Substitutions in an antibody Fv against a putative Anaerotignum thioesterase

The site on this putative thioesterase domain-containing protein from Anaerotignum posed a problem of mixed chemistry. Its strands and loops placed acidic and basic side chains beside hydrophobic ones, so a binder had to cover nonpolar surface without stranding charges away from water.

Target sequence: MDTKAFTSFLHSNIPLTEFMDIQAETYTPEKMVLSVPFAQNKNDKNTGFAGSISALMTVCGWSVMYANFHELLPKGNIVAQKTQLRYIAPITSDFRAECICNDPESKQALLDSFAERGKGKLILNIQCFCGDLLAAEMEATYYITK

Starting Fv: VH: EVQLQQSGAELVKPGASVKLSCTASGFTFTKYFMHWVKQRPEQGLEWIGRIRPIDGDTKYDPKFQGKATITADTSSNTAYLQLSSLTSEDTAVYYCARMSYDAYWGQGTTLTVSS VL: DIVLTQSQKFMSTSVGDRVSVTCKASQNVDNLLAWYQQKPGQSPKALIYSAIYRESGVPDRFTGSGSGTDFTLTISNVQSEDLAEYFCQQYKSYPRTFGGGTKLEIK

Computed backbone of the complex, before any changes:
């Protein structure tokens, strides 16, 4: 699935992503980059809306889970369990979330646990950038269950 | 305290290669882009490129494509700039930097290319 | 490439005065513009990010303004230690680019 197809998939299955105008810039099992325009995602102070930042980063981590484990979805569901988000600097232009997932052992551990126990988890670190500025960071726990 | 410690001055002959280093401390090296900047008196500041240390992703100014290679070693918190096929045009001060927000610049490395 | 033009290469001012350093971008950079100060013999020091926000530890007399293509660094109540070269830098697009610099002299 290329980035245009994944963008359409997101908008069709998660309507908020269409309202935010989320675009997939990179879609691979190892790296996810999702972007949004500032105009639809700003607050009353003309900075990035904290809710949009959180949603974009959460969808970015979810998209990594989907890219790696979508073949399990007939028998399981991807859920976000816990997020810890730190806002670092104000966002004042178009912004993006990036998630790197390059640990094969962690992916295999999820697969083994799902096969044995009916659930597996992965802890992902997501960053939000505005240009080169690191504006927020999130640690998120995702599960695939049942 | 954030610090970027650059390698010492270099004097090299035309046609050679050189590898400059920049060692980071006081912050999580893998969370920030590391940039390299060239400074000459008449040319000002020129952005060479940057690396994201966690995945090795690089971007270069097209003018430095083929001239410069940026790498990073996350085990030593060190970014590198390799310059190849050196000419007198490569004589400059080279900076590593963490840019944009909470920015820090290294002290600079003077490179002299002389026959 | 986005070209940043600092039309004044040299400026002269007096202690206590107000001076404005300008930077014009060839294309819209939103507010993704930084200002740096470089004193003689030193590496650059960050002053402003996102066009208007001061970096930690930067005196209140330094203010950034503008967006899009026209940007200004204003130094109010100029001090003798403000003798430096000032550069703008855009981070909207690759390659990242710098302005040509403005040397501020204190008379």
């Amino acid at each position: 699935m290329d980035t245009k197809a994944f963008t359409s998939f997101l908008h069709s299955n998660i309507p908020l992503t269409e309202f935010m105008d989320i675009q997939a810039e990179t879609y691979t099992p190892e790296k996810m980059v999702l972007s949004v325009p500032f105009a639809q995602n700003k607050n009353d102070k003309n900075t990035g809306f904290a809710g949009s930042i959180s949603a974009l980063m959460t969808v970015c981590g979810w998209s990594v889970m989907y890219a790696n484990f979508h073949e399990l979805l007939p028998k399981g569901n991807i859920v976000a369990q816990k997020t810890q988000l730190r806002y670092i600097a104000p966002i004042t232009s178009d912004f993006r979330a990036e998630c790197i997932c390059n640990d094969p052992e962690s992916k295999q551990a999820l697969l083994d646990s799902f096969a044995e126990r009916g659930k597996g988890k992965l802890i992902l670190n997501i960053q939000c950038f505005c240009g080169d500025l690191l504006a927020a960071e999130m640690e998120a726990t995702y599960y695939i269950t049942k | 305290e954030v610090q970027l410690q650059q390698s010492g001055a270099e004097l090299v002959k035309p046609g050679a290669s050189v590898k400059l280093s920049c060692t980071a401390s006081g912050f999580t090296f893998t969370k920030y882009f590391m940039h390299w900047v060239k400074q000459r008196p008449e040319q000002g500041l020129e952005w060479i490129g940057r690396i994201r240390p966690i995945d090795g992703d690089t971007k270069y100014d097209p003018k430095f494509q083929g001239k410069a290679t940026i790498t990073a070693d996350t085990s030593s918190n060190t970014a590198y700039l390799q310059l190849s096929s050196l000419t007198s045009e490569d004589t400059a001060v080279y900076y590593c930097a963490r840019m944009s927000y909470d920015a820090y610049w290294g002290q600079g490395t003077t490179l002299t290319v002389s026959s | 490439d986005i070209v940043l033009t600092q039309s004044q290469k040299f400026m002269s001012t007096s202690v206590g005065d107000r001076v404005s350093v300008t930077c014009k971008a060839s294309q819209n950079v939103d507010n993704l513009l930084a200002w740096y100060q470089q004193k003689p013999g030193q590496s650059p020091k960050a002053l402003i990010y996102s066009a208007i926000y001061r970096e930690s530890g930067v005196p209140d007399r330094f203010t950034g303004s503008g967006s899009g293509t026209d940007f200004t660094l204003t130094i109010s109540n100029v001090q003798s230690e403000d003798l430096a070269e000032y550069f703008c830098q855009q981070y909207k697009s690759y390659p990242r680019t710098f302005g040509g610099g403005t040397k501020l002299e204190i008379k």

All structures and outcomes were computed, and nothing was measured in a lab. HC and LC denote the antibody's heavy and light chains, numbered sequentially along each. Every design was built on and compared with the best so far, called the reference.

1. HC I54L left the ranking about the same. Leucine lay against target Ile100 in CDR-H2 just as isoleucine had, suggesting that this hydrophobic contact did not depend on where the side chain branched. Ile54 stayed.

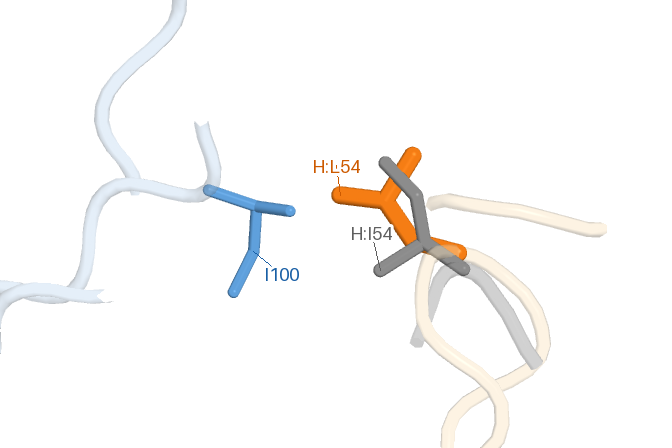
HC I54L beside target Ile100, with the old side chain gray, the new one orange and target residues blue, as in all close-ups. Only one of the repeated predictions is pictured each time, with dashes for its possible hydrogen bonds; the text counts only contacts that most of the models share.

2. HC R52F ranked far worse. In CDR-H2, Arg52 had formed a salt bridge with target Glu98, hydrogen-bonded to target Gln127 and rested on target Ile100, despite the like charge of target Lys31 nearby. The variant could not be placed reliably. Phenylalanine offers neither charge nor a hydrogen-bond donor, which probably explained the loss.

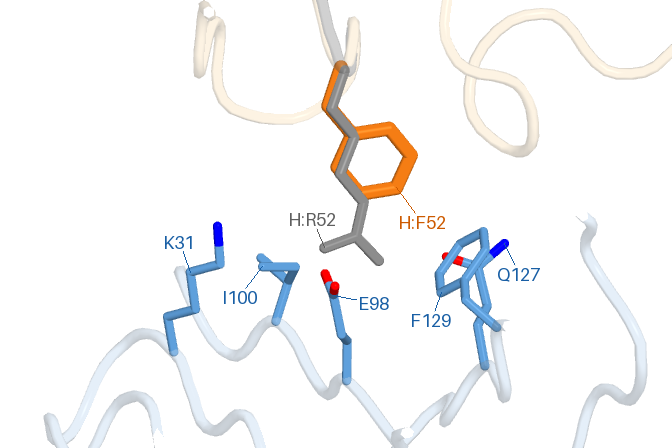
HC R52F, laid onto the earlier design's pose, with target Lys31, Glu98, Ile100, Gln127 and Phe129.

3. LC Y53H had a strongly negative predicted effect. Tyr53 in CDR-L2 had leaned on target Pro90, a common pairing of aromatic and proline rings. Histidine gave no trustworthy binding geometry, perhaps because its smaller, more polar ring covered proline poorly.

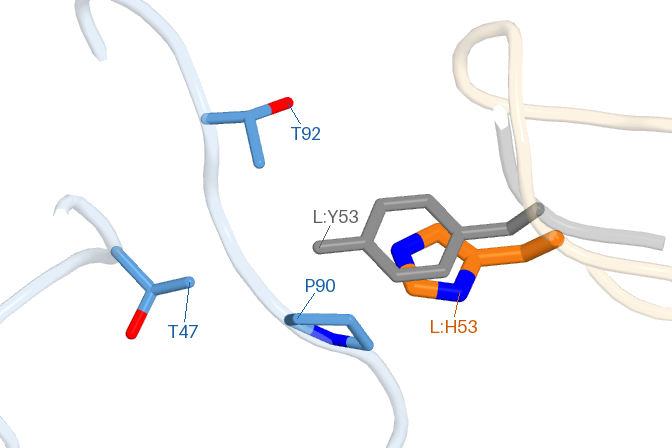
LC Y53H near target Thr47, Pro90 and Thr92.

4. LC N31M with LC Y91F ranked better. Met31 in CDR-L1 kept the contact asparagine had made with target Thr92. In CDR-L3, Tyr91 had only grazed the target from Cys130 to Leu133, whereas Phe91 settled against target Gly131. Both substitutions removed polar groups and may have eased burial, but their contributions could not be separated. This pair entered the reference.

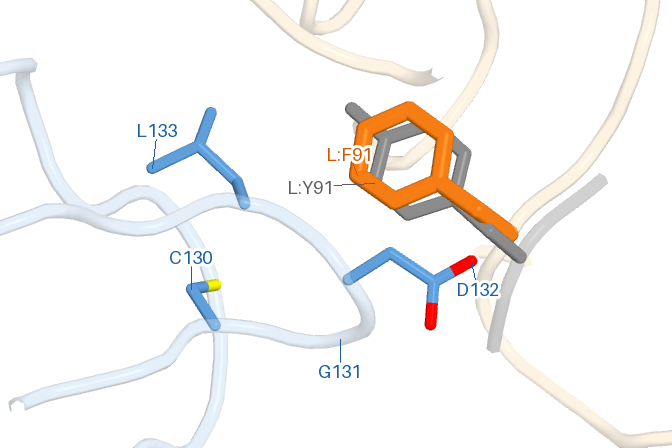
LC Y91F with target Cys130, Gly131, Asp132 and Leu133.

5. HC F33N with LC Y53L ranked far worse. Phe33 in CDR-H1 had covered target Phe129 and Asp132, while LC Tyr53 had met target Pro90. With both rings gone, the modelled complex was uncertain, and either loss could have been responsible.

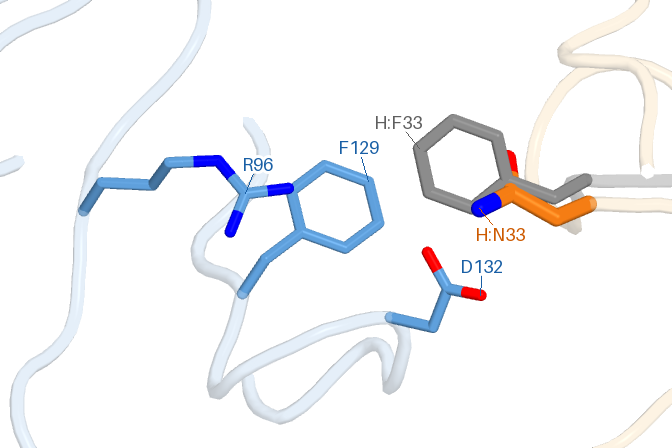
HC F33N near target Arg96, Phe129 and Asp132.

6. HC M99F made no appreciable difference. Met99 in CDR-H3 had no lasting contact with the target, and phenylalanine only brushed target Asp132. The position seemed peripheral, and methionine was retained.

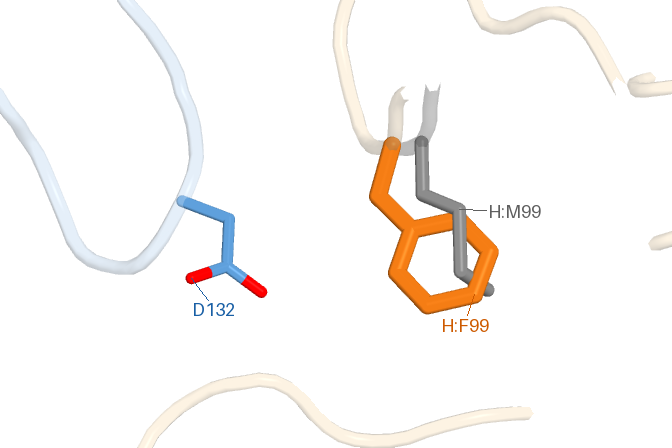
HC M99F beside target Asp132.

7. For HC D57E, the predicted effect was neutral. Asp57 in CDR-H2 had scarcely reached target Lys31, and the longer glutamate formed a salt bridge with it. HC Asp55 already paired with that lysine, so another partner may have added little. The reference stood.

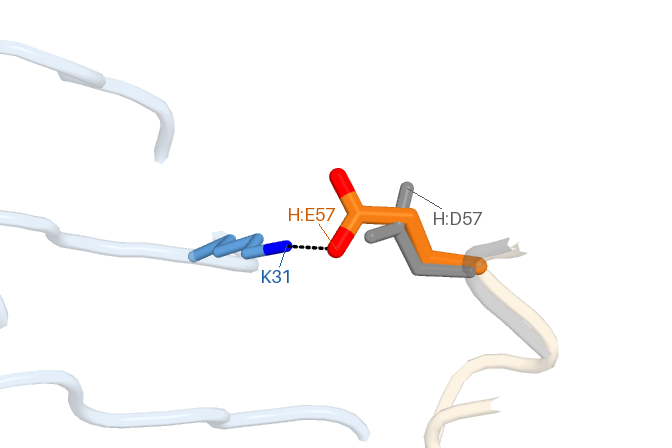
HC D57E beside target Lys31.

8. LC D30G ranked worse. Asp30 in CDR-L1 had sat against target Ser93 and hydrogen-bonded to it, while glycine held no steady contact. A carboxylate is a good acceptor for a serine hydroxyl, and losing it plausibly caused the drop.

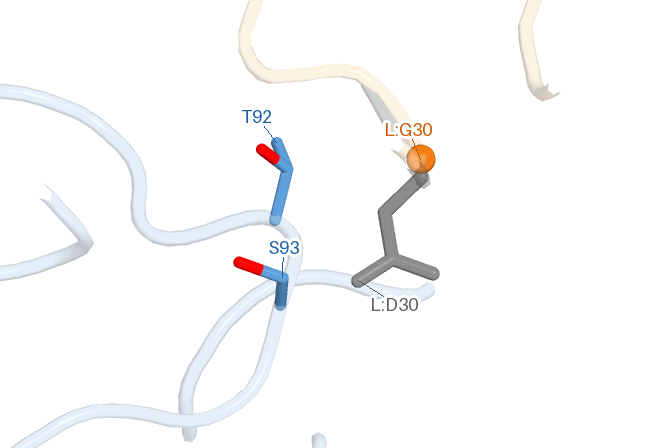
LC D30G near target Thr92 and Ser93.

9. HC R52K with HC I54F ranked level with the reference and was not adopted. Like arginine, Lys52 engaged target Glu98 and Gln127, though it lay on target Phe129 instead of Ile100. Phe54 preserved the contact with target Ile100. Set beside design 2, this suggested that a positive hydrogen-bond donor at HC 52 mattered more than its exact shape.

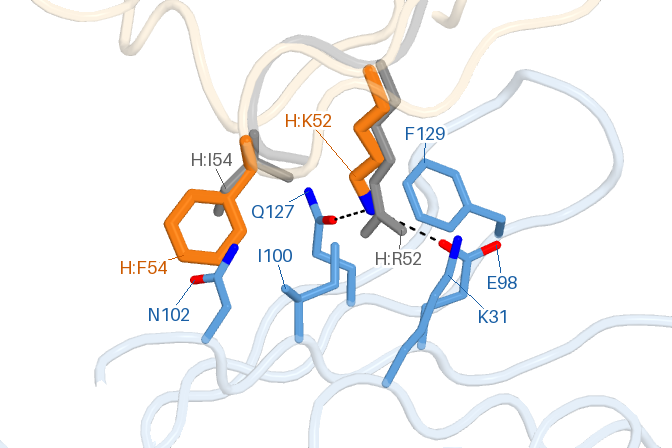
HC R52K and HC I54F with target Lys31, Glu98, Ile100, Asn102, Gln127 and Phe129.

10. The predicted effect of HC Y101M with LC L32Y was strongly negative. Tyr101 in CDR-H3 had touched target Ile88, Ala89 and Leu133, and Leu32 in CDR-L1 had fitted against target Ser93 and Cys130. No dependable pose emerged. A bulky tyrosine at LC 32 may have crowded the target loops, but neither substitution was tested alone.

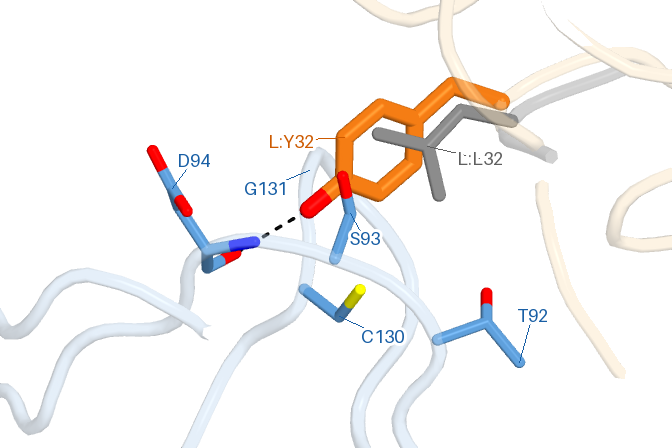
LC L32Y near target Thr92, Ser93, Asp94, Cys130 and Gly131.

11. LC D30R ranked far worse. It replaced the aspartate that had hydrogen-bonded to target Ser93, and the Fv no longer docked convincingly. Arginine, like glycine, lacks a side-chain acceptor, and its length and reversed charge may have added to the penalty.

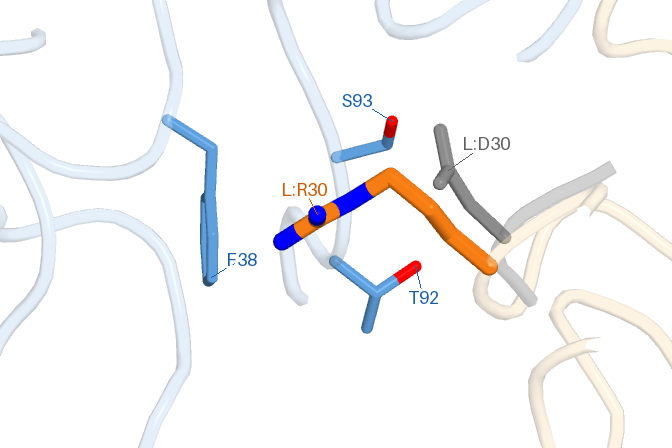
LC D30R near target Phe38, Thr92 and Ser93.

12. With LC Y53R, the predicted effect was negative. Arginine still reached target Pro90, but the framework residue LC Tyr49 lost its contact with target Leu133. Together with design 3, this implied that tyrosine's broad ring suited the spot, possibly also by supporting nearby packing.

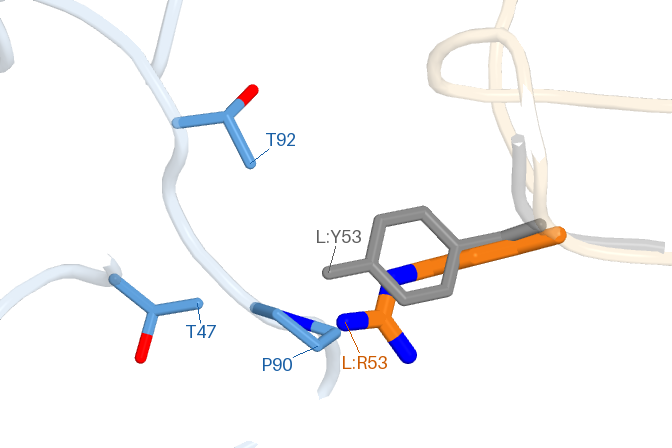
LC Y53R near target Thr47, Pro90 and Thr92.

13. HC Y32V with HC R52Y ranked far worse. Val32 in CDR-H1 gave up tyrosine's contact with target Leu134. Tyr52 hydrogen-bonded to target Gln127 and met target Phe129, but could not replace the salt bridge to target Glu98. The backbone hydrogen bond between HC Lys31 and target Gln127 also disappeared. The result fitted a need for charge at HC 52, although the valine could have contributed.

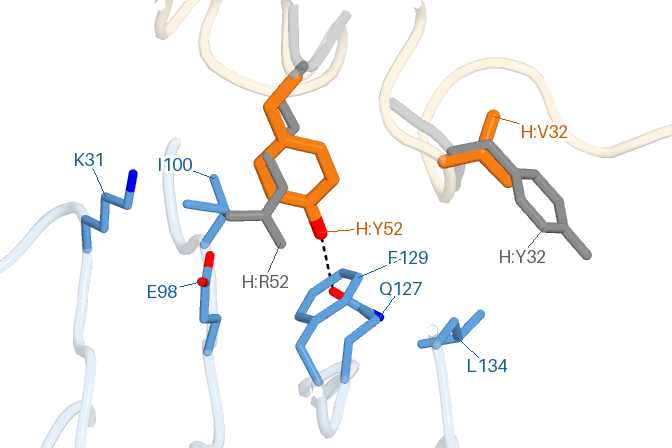
HC R52Y and HC Y32V with target Lys31, Glu98, Ile100, Gln127, Phe129 and Leu134.

14. HC F33G had a large negative predicted effect. Glycine left the contacts with target Phe129 and Asp132 unmade. HC Arg52 also lost its packing against target Glu98 and Ile100 and its hydrogen bond to target Gln127. The ring therefore appeared both to cover the target and to brace that arginine.

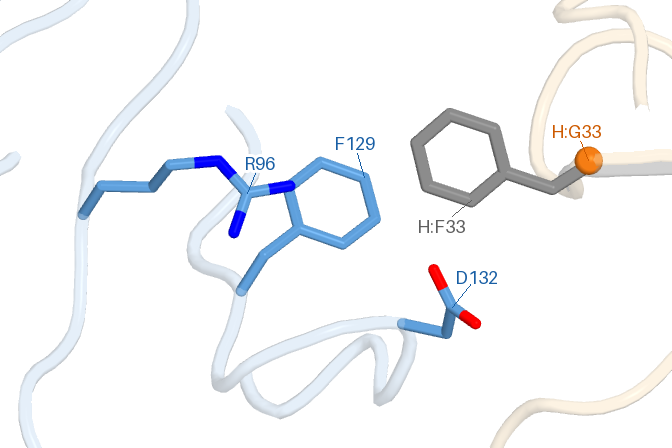
HC F33G near target Arg96, Phe129 and Asp132.

15. HC Y101K ranked better. Where tyrosine had spanned target Ile88, Ala89 and Leu133, lysine rested on just Ala89. No new salt bridge appeared, and the contacts did not explain the gain. An aromatic ring was evidently dispensable here, and Lys101 joined the reference.

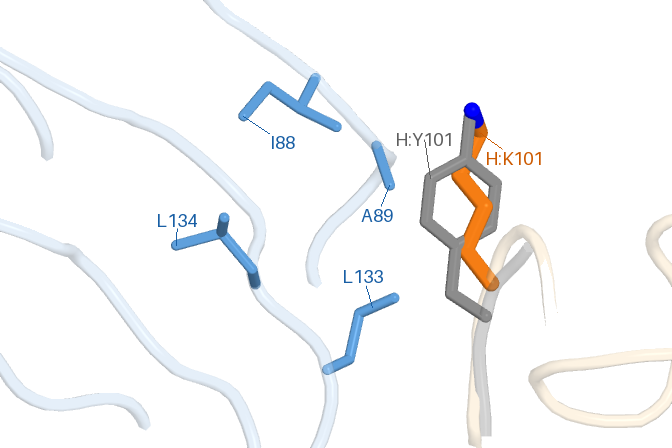
HC Y101K with target Ile88, Ala89, Leu133 and Leu134.

16. HC M99F, now alongside HC Lys101, ranked about the same. Unlike methionine, phenylalanine pressed against target Asp132. HC Ser100 traded its packing on target Asp132 and Leu133 for a hydrogen bond to the backbone of target Leu134, and HC Lys101 gained one to the backbone of target Ile88. These gains and losses may have cancelled, and Met99 remained.

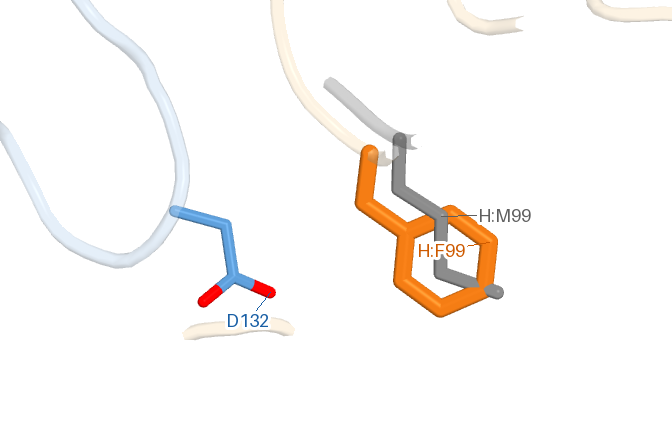
HC M99F next to target Asp132.

The best overall was design 15, carrying LC N31M, LC Y91F and HC Y101K. It ranked far better than the starting Fv, with a confidently predicted interface.

Final Fv: VH: EVQLQQSGAELVKPGASVKLSCTASGFTFTKYFMHWVKQRPEQGLEWIGRIRPIDGDTKYDPKFQGKATITADTSSNTAYLQLSSLTSEDTAVYYCARMSKDAYWGQGTTLTVSS VL: DIVLTQSQKFMSTSVGDRVSVTCKASQNVDMLLAWYQQKPGQSPKALIYSAIYRESGVPDRFTGSGSGTDFTLTISNVQSEDLAEYFCQQFKSYPRTFGGGTKLEIK

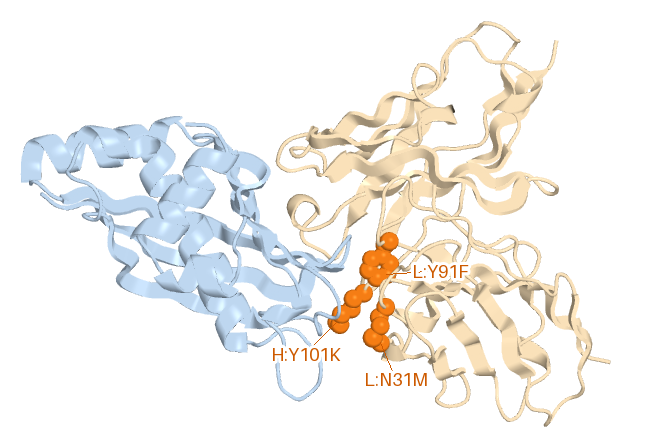
The whole final complex, with the target pale blue, the binder pale orange and side chains that differ from the start as orange spheres.

For this target, the predictions favored a positive side chain at HC 52 facing target Glu98 and Gln127, phenylalanine at HC 33 over target Phe129, tyrosine at LC 53 on target Pro90, and aspartate at LC 30 for target Ser93. They also favored lysine over tyrosine at HC 101 and, as a pair, the less polar LC Met31 and Phe91. HC 54 accepted several hydrophobic residues, while extra reach at HC 57 or HC 99 brought no gain. Salt bridges from HC Lys31, HC Asp55 and LC Arg96 to target Glu137, Lys31 and Asp132, respectively, were present in the final model but untested.

The predictions argued against uncharged aromatics at HC 52, removing the HC 33 ring, replacing LC Tyr53, and deleting or reversing the charge at LC 30. Shrinking HC Tyr32 and enlarging LC Leu32 looked risky too, though each was seen only in combination.